Scientist: The surface our nanobody covers is mostly loops, with a short stretch of helix, on a bacterial SgcJ/EcaC family oxidoreductase.

The target is: MDLDSSIESIVSTIENGWNEKKGEKYAEAFTEDAEFISITGKYLSGKNEITEWHNDIFEGVYSNTMLKVTVERTRQITDEIASVDSHFEFLQKGGTYFAPGWVLSHAVLKNTNEGWKILQLNNTVPYEPSR

The starting binder is: QVQLQESGGGLVQPGGSLRLSCAASGSTFSIFAMGWYRQVPGKERELVATIIGNIVWLFADSARGRFTISRGNAKNTVYLQMNNLKPEDTAVYYCWSLNVTESFSSTWGQGTQVTVSS

Modelled complex:
């Protein structure tokens, strides 16, 4: 599967996993050895930790939210490595934002026998000065 | 547990100003983010502003240029300065926190009424 088709599949997988509140579905987009850094600096190692952490937030604070992912930029770096920058928007069911609103997500993808998967994902709260 | 206490709401004429305060207590070391929502009866709560460390975001488009969120020196108090108030700003304003330990939790204040009357 080429990079663009894999990115579309990854986006669909993480949106569906979030919107269904299923950490294991969300984590299908990741490699088994993937690393994840949350906006709070929580470091998750491996698909199992990514699954369980997402299940925890889906049972709590984010239980009534929707995720919308918009890809901003892609770079194929090698035949095996790419990066993707995206906006992750956290929404209430009526379409207004849920705090913190949205984050910038930087993903490193690895080309696997099953197509491209997320090897590393880091989320960042972008700075916007008070105006 | 985190507790939030709002103050500073009230009745004000259009064009006036109010400063809302939210004091956090309890397990305040766990607070990752604080902010303000507002709610008109029968409508969904609207995120107004958040603050994470010194990073501030304003989300209510109608409040842009009029509202400012800031943090007090004690770190556990957050303010919403509301200037040039309009009748559409009438709502219950809720302080909110996102708390992080091994997992995420949230805390809501009791709410403070802001009424902008002609």
């Amino acid at each position: 599967m080429d990079l663009d088709s894999s990115i579309e599949s990854i986006v669909s997988t993480i949106e569906n996993g979030w919107n269904e509140k299923k950490g294991e579905k969300y984590a299908e987009a990741f490699t088994e050895d993937a690393e994840f850094i949350s906006i709070t600096g929580k470091y998750l190692s491996g698909k199992n930790e990514i699954t369980e952490w997402h299940n925890d937030i889906f049972e709590g604070v984010y239980s009534n939210t929707m995720l919308k992912v918009t890809v901003e930029r892609t770079r194929q770096i090698t035949d095996e490595i790419a990066s993707v920058d995206s906006h992750f928007e956290f929404l209430q069911k009526g379409g207004t934002y849920f705090a913190p609103g949205w984050v910038l997500s930087h993903a490193v993808l690895k080309n696997t026998n099953e197509g491209w998967k997320i090897l590393q994902l880091n989320n960042t709260v972008p700075y916007e000065p008070s105006r | 547990q985190v507790q939030l206490q709002e103050s500073g709401g009230g009745l004000v004429q259009p064009g006036g100003s109010l400063r809302l305060s939210c004091a956090a207590s309890g397990s305040t070391f766990s607070i990752f983010a604080m902010g303000w929502y507002r709610q008109v009866p029968g409508k969904e709560r609207e995120l107004v502003a958040t603050i994470i460390g010194n990073i501030v975001w304003l989300f209510a488009d109608s409040a842009r240029g009029r509202f400012t969120i800031s943090r007090g020196n004690a770190k556990n108090t957050v303010y919403l300065q509301m200037n040039n108030l309009k009748p559409e700003d009438t709502a219950v304003y809720y302080c909110w926190s996102l708390n992080v330990t091994e997992s995420f939790s949230s805390t809501w204040g009791q709410g403070t009424q802001v009424t902008v009357s002609s």

Colleague: All the structures and binding outcomes here are computed, and none comes from an assay. Numbering runs sequentially along each chain, without an antibody scheme. Mutations are always in the binder, and each design builds on the running best.

Scientist: What is your estimate: does p.Ala33Met + p.Ser106Gln strengthen, weaken or preserve binding?

Colleague: It strengthens it greatly, by this prediction, and becomes the running best. In CDR1, methionine reaches target Pro100, where alanine has no lasting contact. In CDR3, glutamine rests against target Val61, which serine only grazes. Binder Glu44 and Trp96 also gain packing. Both longer side chains plausibly fill space, but their contributions cannot be separated.

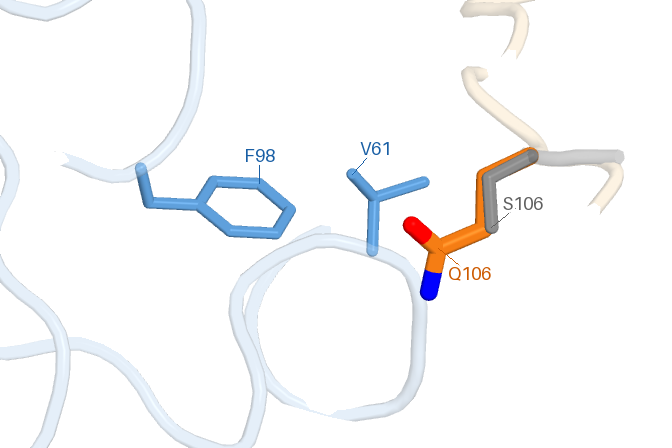
The p.Ser106Gln site, with the old side chain gray, the new one orange, and target Val61 and Phe98 blue. Throughout, dashed lines are the polar contacts of just the one model drawn; the discussion ignores those that don't recur across predictions.

Scientist: Does p.Met33Tyr + p.Thr50Asn + p.Ile52Phe + p.Phe104Leu reduce binding?

Colleague: Yes, predicted binding falls sharply. No reliable arrangement of the complex emerges, so there are no new contacts to read. Rings at binder positions 33 and 52 might crowd target Pro100 and Val125, but that is a guess.

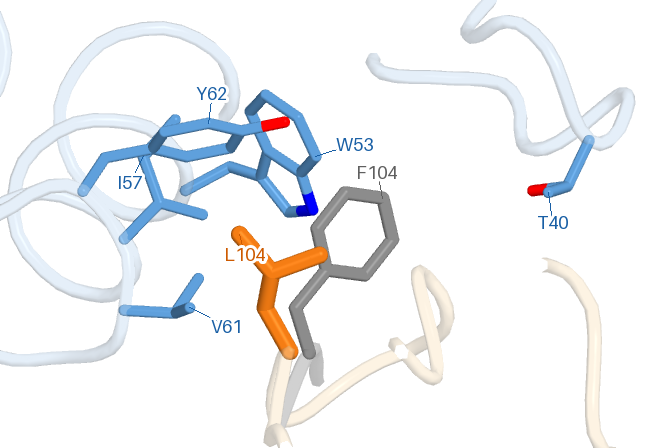
The p.Phe104Leu site with target Thr40, Trp53, Ile57, Val61 and Tyr62.

Scientist: Is the p.Phe59Leu + p.Val100Leu version a better binder than the running best?

Colleague: No, it's predicted to be much poorer. Binder Phe59 in CDR2 lies against target Tyr97, Pro100 and Gly101, and leucine holds none of them. Binder Glu44 also loses its hydrogen bond to target Gly94. Better packing of binder Leu100 on target Thr40 apparently cannot compensate.

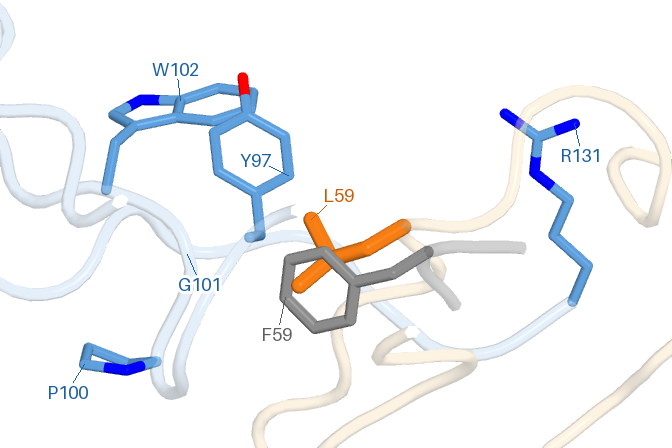
The p.Phe59Leu site with target Tyr97, Pro100 and Gly101.

Scientist: Does p.Glu102Asp show enhanced affinity?

Colleague: No, computed affinity is comparable, so it isn't kept. Either acid in this CDR3 position merely brushes target Lys42, which probably leaves little to gain or lose.

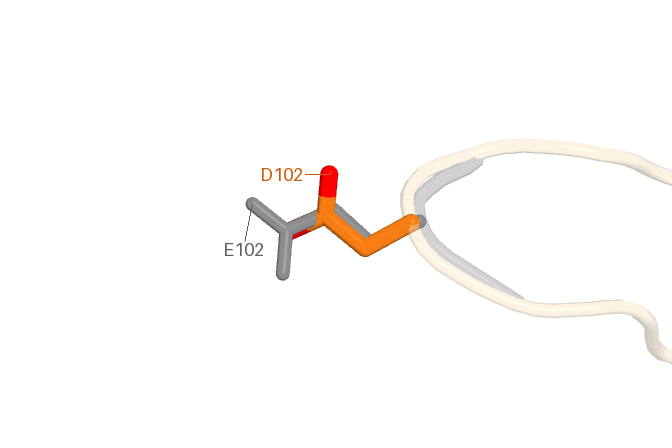
The p.Glu102Asp site, with no target residue near enough to draw.

Scientist: Would p.Leu58Phe + p.Val100Leu + p.Glu102Asp + p.Ser105Glu hurt the binder's grip?

Colleague: Yes, it is expected to weaken it greatly. Binder Phe58 settles on target Tyr97 and Gly101, while its neighbour Phe59 loses target Tyr97 and Pro100, suggesting competition for one patch. Binder Leu100 meets target Thr40, and neither new acid finds a steady partner. The design suffers despite a new salt bridge from binder Arg64 to target Glu128.

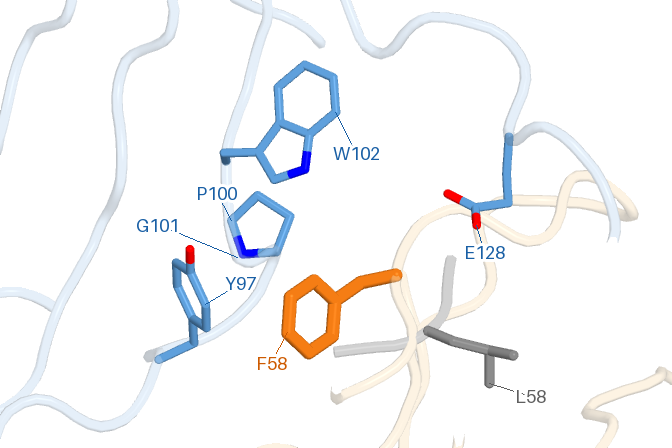
The p.Leu58Phe site with target Tyr97, Pro100 and Gly101, the old binder overlaid on the new pose.

Scientist: Does p.Ile55Val strengthen, weaken or preserve binding?

Colleague: It preserves it, by this prediction, and isoleucine stays. Both branched side chains lean on target Tyr127 from CDR2, so the extra carbon seems dispensable.

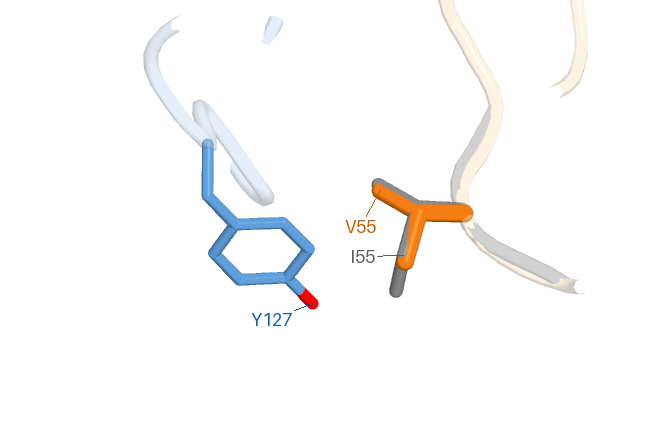
The p.Ile55Val site with target Tyr127.

Scientist: Does p.Ile55Gly + p.Trp57Lys reduce binding?

Colleague: Yes, modelled binding drops steeply. Glycine, lacking a side chain, scarcely reaches target Tyr127. Lysine trades tryptophan's contacts with target Val125 and Pro126 for a hydrogen bond to target Ser130. Binder Val56 picks up target Tyr127, but binder Phe59 loses its packing, so the disturbance appears to spread along CDR2.

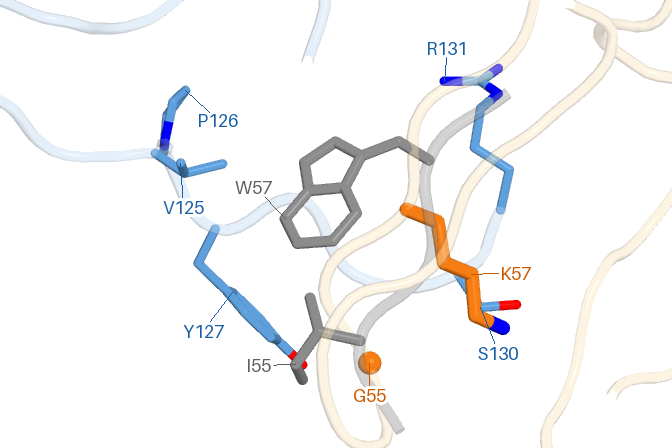
The p.Ile55Gly + p.Trp57Lys sites with target Val125, Pro126, Tyr127 and Ser130.

Scientist: Is p.Trp57Gln + p.Phe59Gln + p.Glu102Tyr + p.Phe104Val better than the running best?

Colleague: No, they're predicted to be on par, so nothing carries forward. Binder position 59 loses its ring packing, and binder Val104 keeps only target Trp53 and Val61. However, binder Gln57 hydrogen-bonds to the backbone of target Pro100 and Pro126, and both glutamines bond through their backbones to target Glu128. These polar contacts may offset the losses. Binder Tyr102 hardly engages.

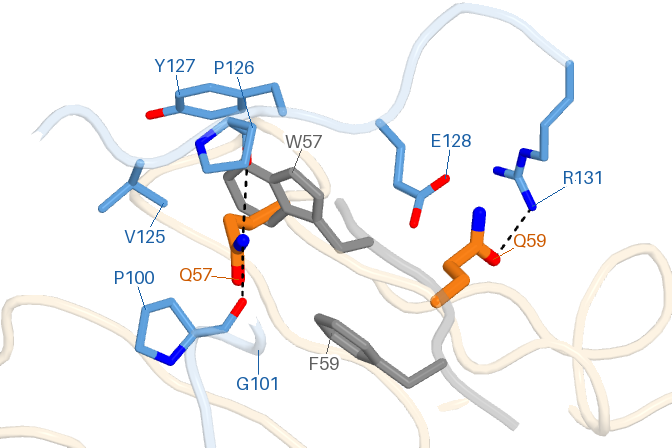
The p.Trp57Gln + p.Phe59Gln sites with target Pro100, Val125, Pro126 and Glu128.

Scientist: Does p.Leu98Tyr + p.Ser105Thr show enhanced affinity?

Colleague: No, computed affinity is diminished. Tyrosine keeps leucine's contact with target Val61 and adds target Tyr62, but binder Phe104 stops packing against both, and against target Thr40. The larger residue may displace its CDR3 neighbour. Threonine, like serine, only skims the target.

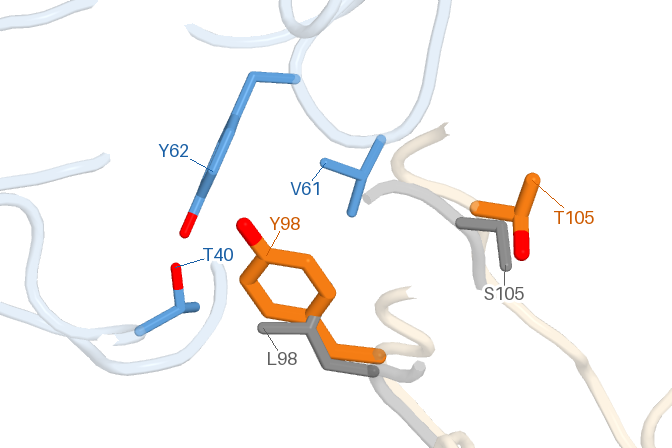
The p.Leu98Tyr + p.Ser105Thr sites with target Thr40, Val61 and Tyr62.

Scientist: Would p.Phe104Leu alone hurt the grip?

Colleague: No, it is predicted to improve it, and this becomes the running best. Leucine keeps target Trp53 and Ile57 on the helix and gives up target Thr40, Val61 and Tyr62. Losing contacts doesn't explain the gain. It does show that a mutation from an unsuccessful combination can help by itself.

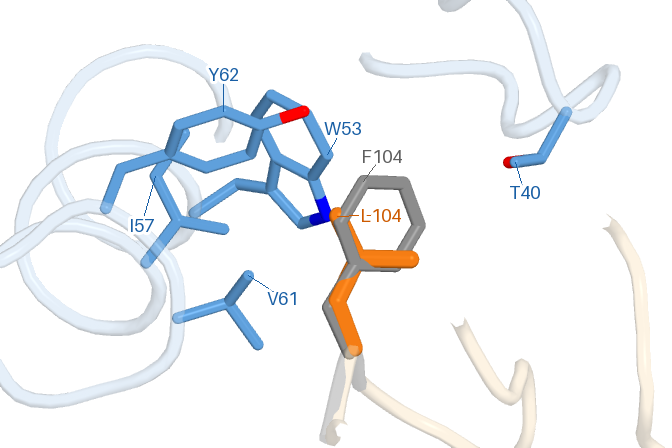
The p.Phe104Leu site with target Thr40, Trp53, Ile57, Val61 and Tyr62.

Scientist: What is your estimate for p.Met33Ile + p.Ile52Leu + p.Val100Ala + p.Ser103Lys?

Colleague: Predicted binding is preserved, and the running best stands. Isoleucine nearly loses methionine's contact with target Pro100, while lysine gains a salt bridge to target Asp56, so the two may cancel. Binder Leu52 and Ala100 still meet target Val125 and Thr40, respectively.

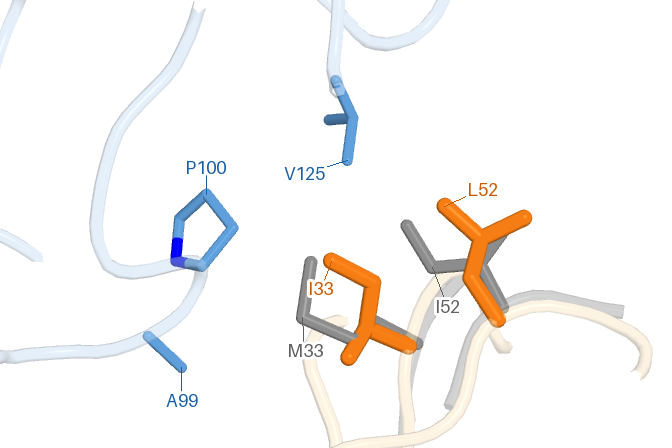
The p.Met33Ile + p.Ile52Leu sites with target Ala99, Pro100 and Val125.

Scientist: Does p.Ile52Leu + p.Phe59Leu + p.Leu98Glu + p.Leu104Arg reduce binding?

Colleague: Yes, modelled binding falls, and the binder sits differently. Glutamate loses target Val61, arginine leaves target Trp53 and bonds to the backbone of target Asp56, and binder Leu59 retains only target Tyr97. Charges probably suit these hydrophobic contacts poorly, though no single mutation can be blamed.

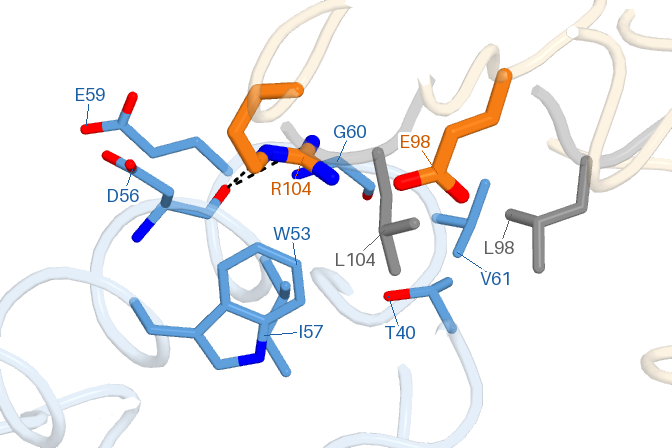
The p.Leu98Glu + p.Leu104Arg sites with target Trp53, Asp56, Ile57 and Val61.

Scientist: Is p.Trp57Lys alone a better binder?

Colleague: No, it's predicted to be on par, and isn't kept. Lysine exchanges target Val125 and Pro126 for hydrogen bonds to the backbone of target Pro100 and Trp102, plus packing against target Trp102 and Glu128. That even trade casts suspicion on the glycine it was paired with earlier, although the background differs.

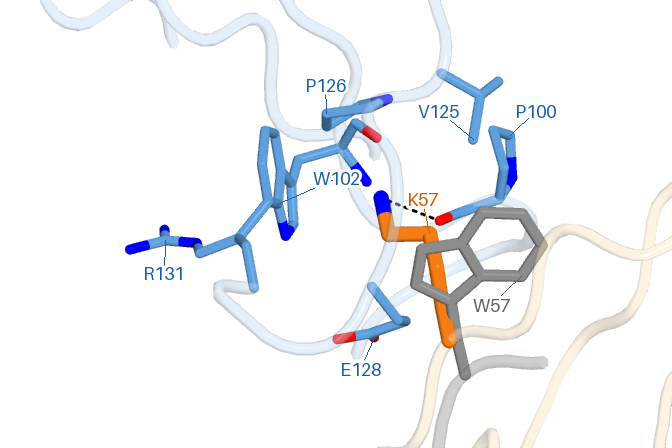
The p.Trp57Lys site with target Pro100, Trp102, Val125, Pro126 and Glu128.

Scientist: Does p.Trp57Lys + p.Thr101Gly + p.Ser103Lys + p.Ser105Thr show enhanced affinity?

Colleague: Yes, computed affinity is enhanced, and all four join the running best. Binder Lys57 again bonds to the target backbone, and binder Met33 adds target Ala99, while binder Leu104 loses target Trp53. Since Lys57 alone changes little, the CDR3 mutations presumably matter. Contacts don't show how: binder Gly101 has no steady partner, and Lys103 and Thr105 only graze the target.

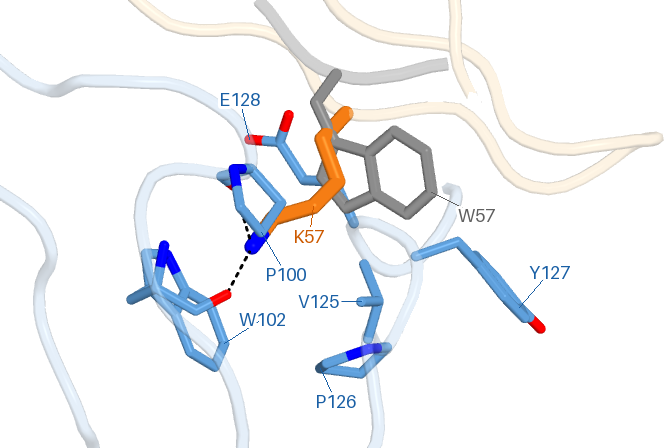
The p.Trp57Lys site with target Pro100, Trp102, Val125 and Pro126.

Scientist: Would p.Met33Phe hurt the grip?

Colleague: Yes, it is expected to weaken binding. Both residues touch target Ala99 and Pro100, so the contacts give no explanation. Flexible methionine may fit that loop better than a rigid ring.

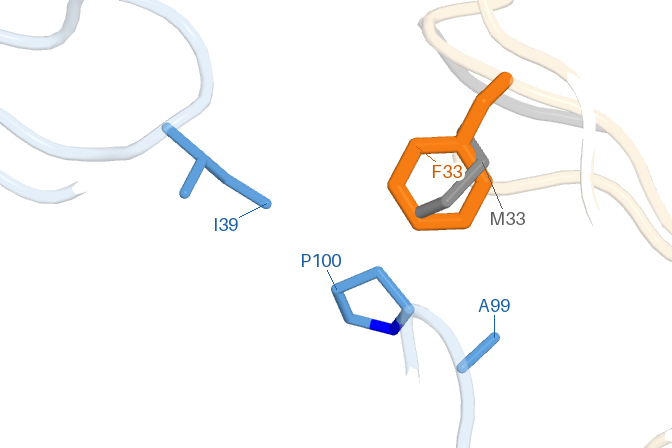
The p.Met33Phe site with target Ile39, Ala99 and Pro100.

Scientist: Does p.Phe32Gln strengthen, weaken or preserve binding?

Colleague: It weakens it, by this prediction. The CDR1 phenylalanine covers target Ile39 and Thr40, whereas glutamine keeps only Thr40. A polar amide is probably a poor partner for isoleucine's hydrocarbon surface.

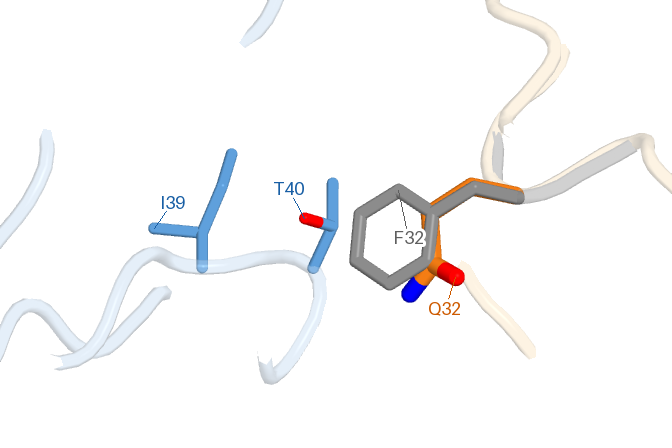
The p.Phe32Gln site with target Ile39 and Thr40.

Scientist: Does p.Phe32His + p.Phe59Leu reduce binding?

Colleague: Yes, predicted binding declines. Histidine also loses target Ile39, and leucine keeps target Tyr97 but loses target Gly101. Binder Glu44 gives up hydrogen bonds to target Gly94 and Thr96. Either mutation could contribute.

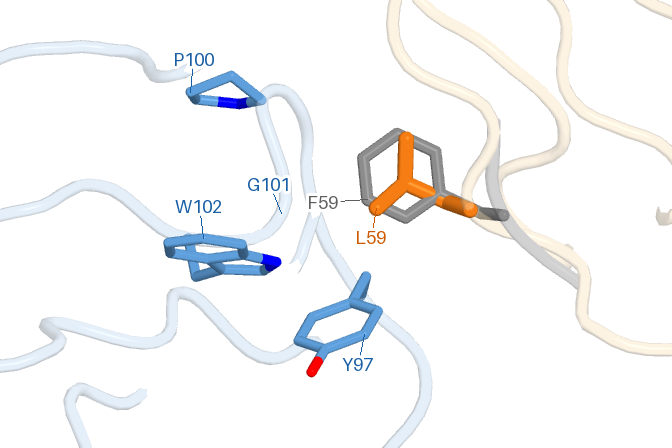
The p.Phe59Leu site with target Tyr97, Pro100, Gly101 and Trp102.

Scientist: Which design is best overall?

Colleague: The one carrying p.Ala33Met + p.Trp57Lys + p.Thr101Gly + p.Ser103Lys + p.Phe104Leu + p.Ser105Thr + p.Ser106Gln. It is predicted to bind far better than the start, with a confidently modelled interface.

Its sequence is: QVQLQESGGGLVQPGGSLRLSCAASGSTFSIFMMGWYRQVPGKERELVATIIGNIVKLFADSARGRFTISRGNAKNTVYLQMNNLKPEDTAVYYCWSLNVGEKLTQTWGQGTQVTVSS

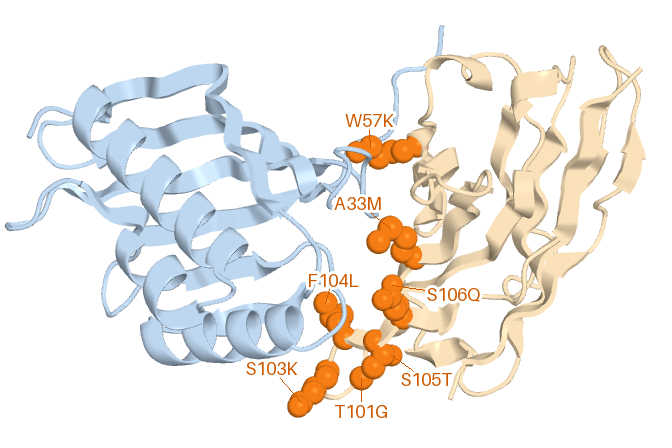
The whole final complex, with the target pale blue, the binder pale orange, and side chains that differ from the start as orange spheres.

Scientist: What does this target want from a binder?

Colleague: The predictions favor well-fitted hydrophobic side chains on its loops: binder Phe32 on target Ile39 and Thr40, binder Met33 on target Ala99 and Pro100, and binder Phe59 on target Tyr97 and Gly101. Target Val61 suits binder Leu98 and Gln106, while target Val125 and Tyr127 take branched aliphatic residues at binder positions 52 and 55. Leucine is preferred to phenylalanine at binder position 104.

Polar contacts complete the modelled interface. The binder's Tyr37, Glu44 and Lys57 hydrogen-bond to the target backbone, and its Arg64 pairs with target Glu128. Binder position 57 accepts tryptophan or lysine, with the gain appearing only when lysine comes alongside the CDR3 mutations.

The predictions argue against polar residues at binder position 32 and rings at 33. Less certainly, because they appear only in combinations, they disfavor binder Gly55, Phe58, Leu59, Leu100, Tyr98, and charges at 98 or 104. They favor adding contacts that leave the neighbouring packing in place.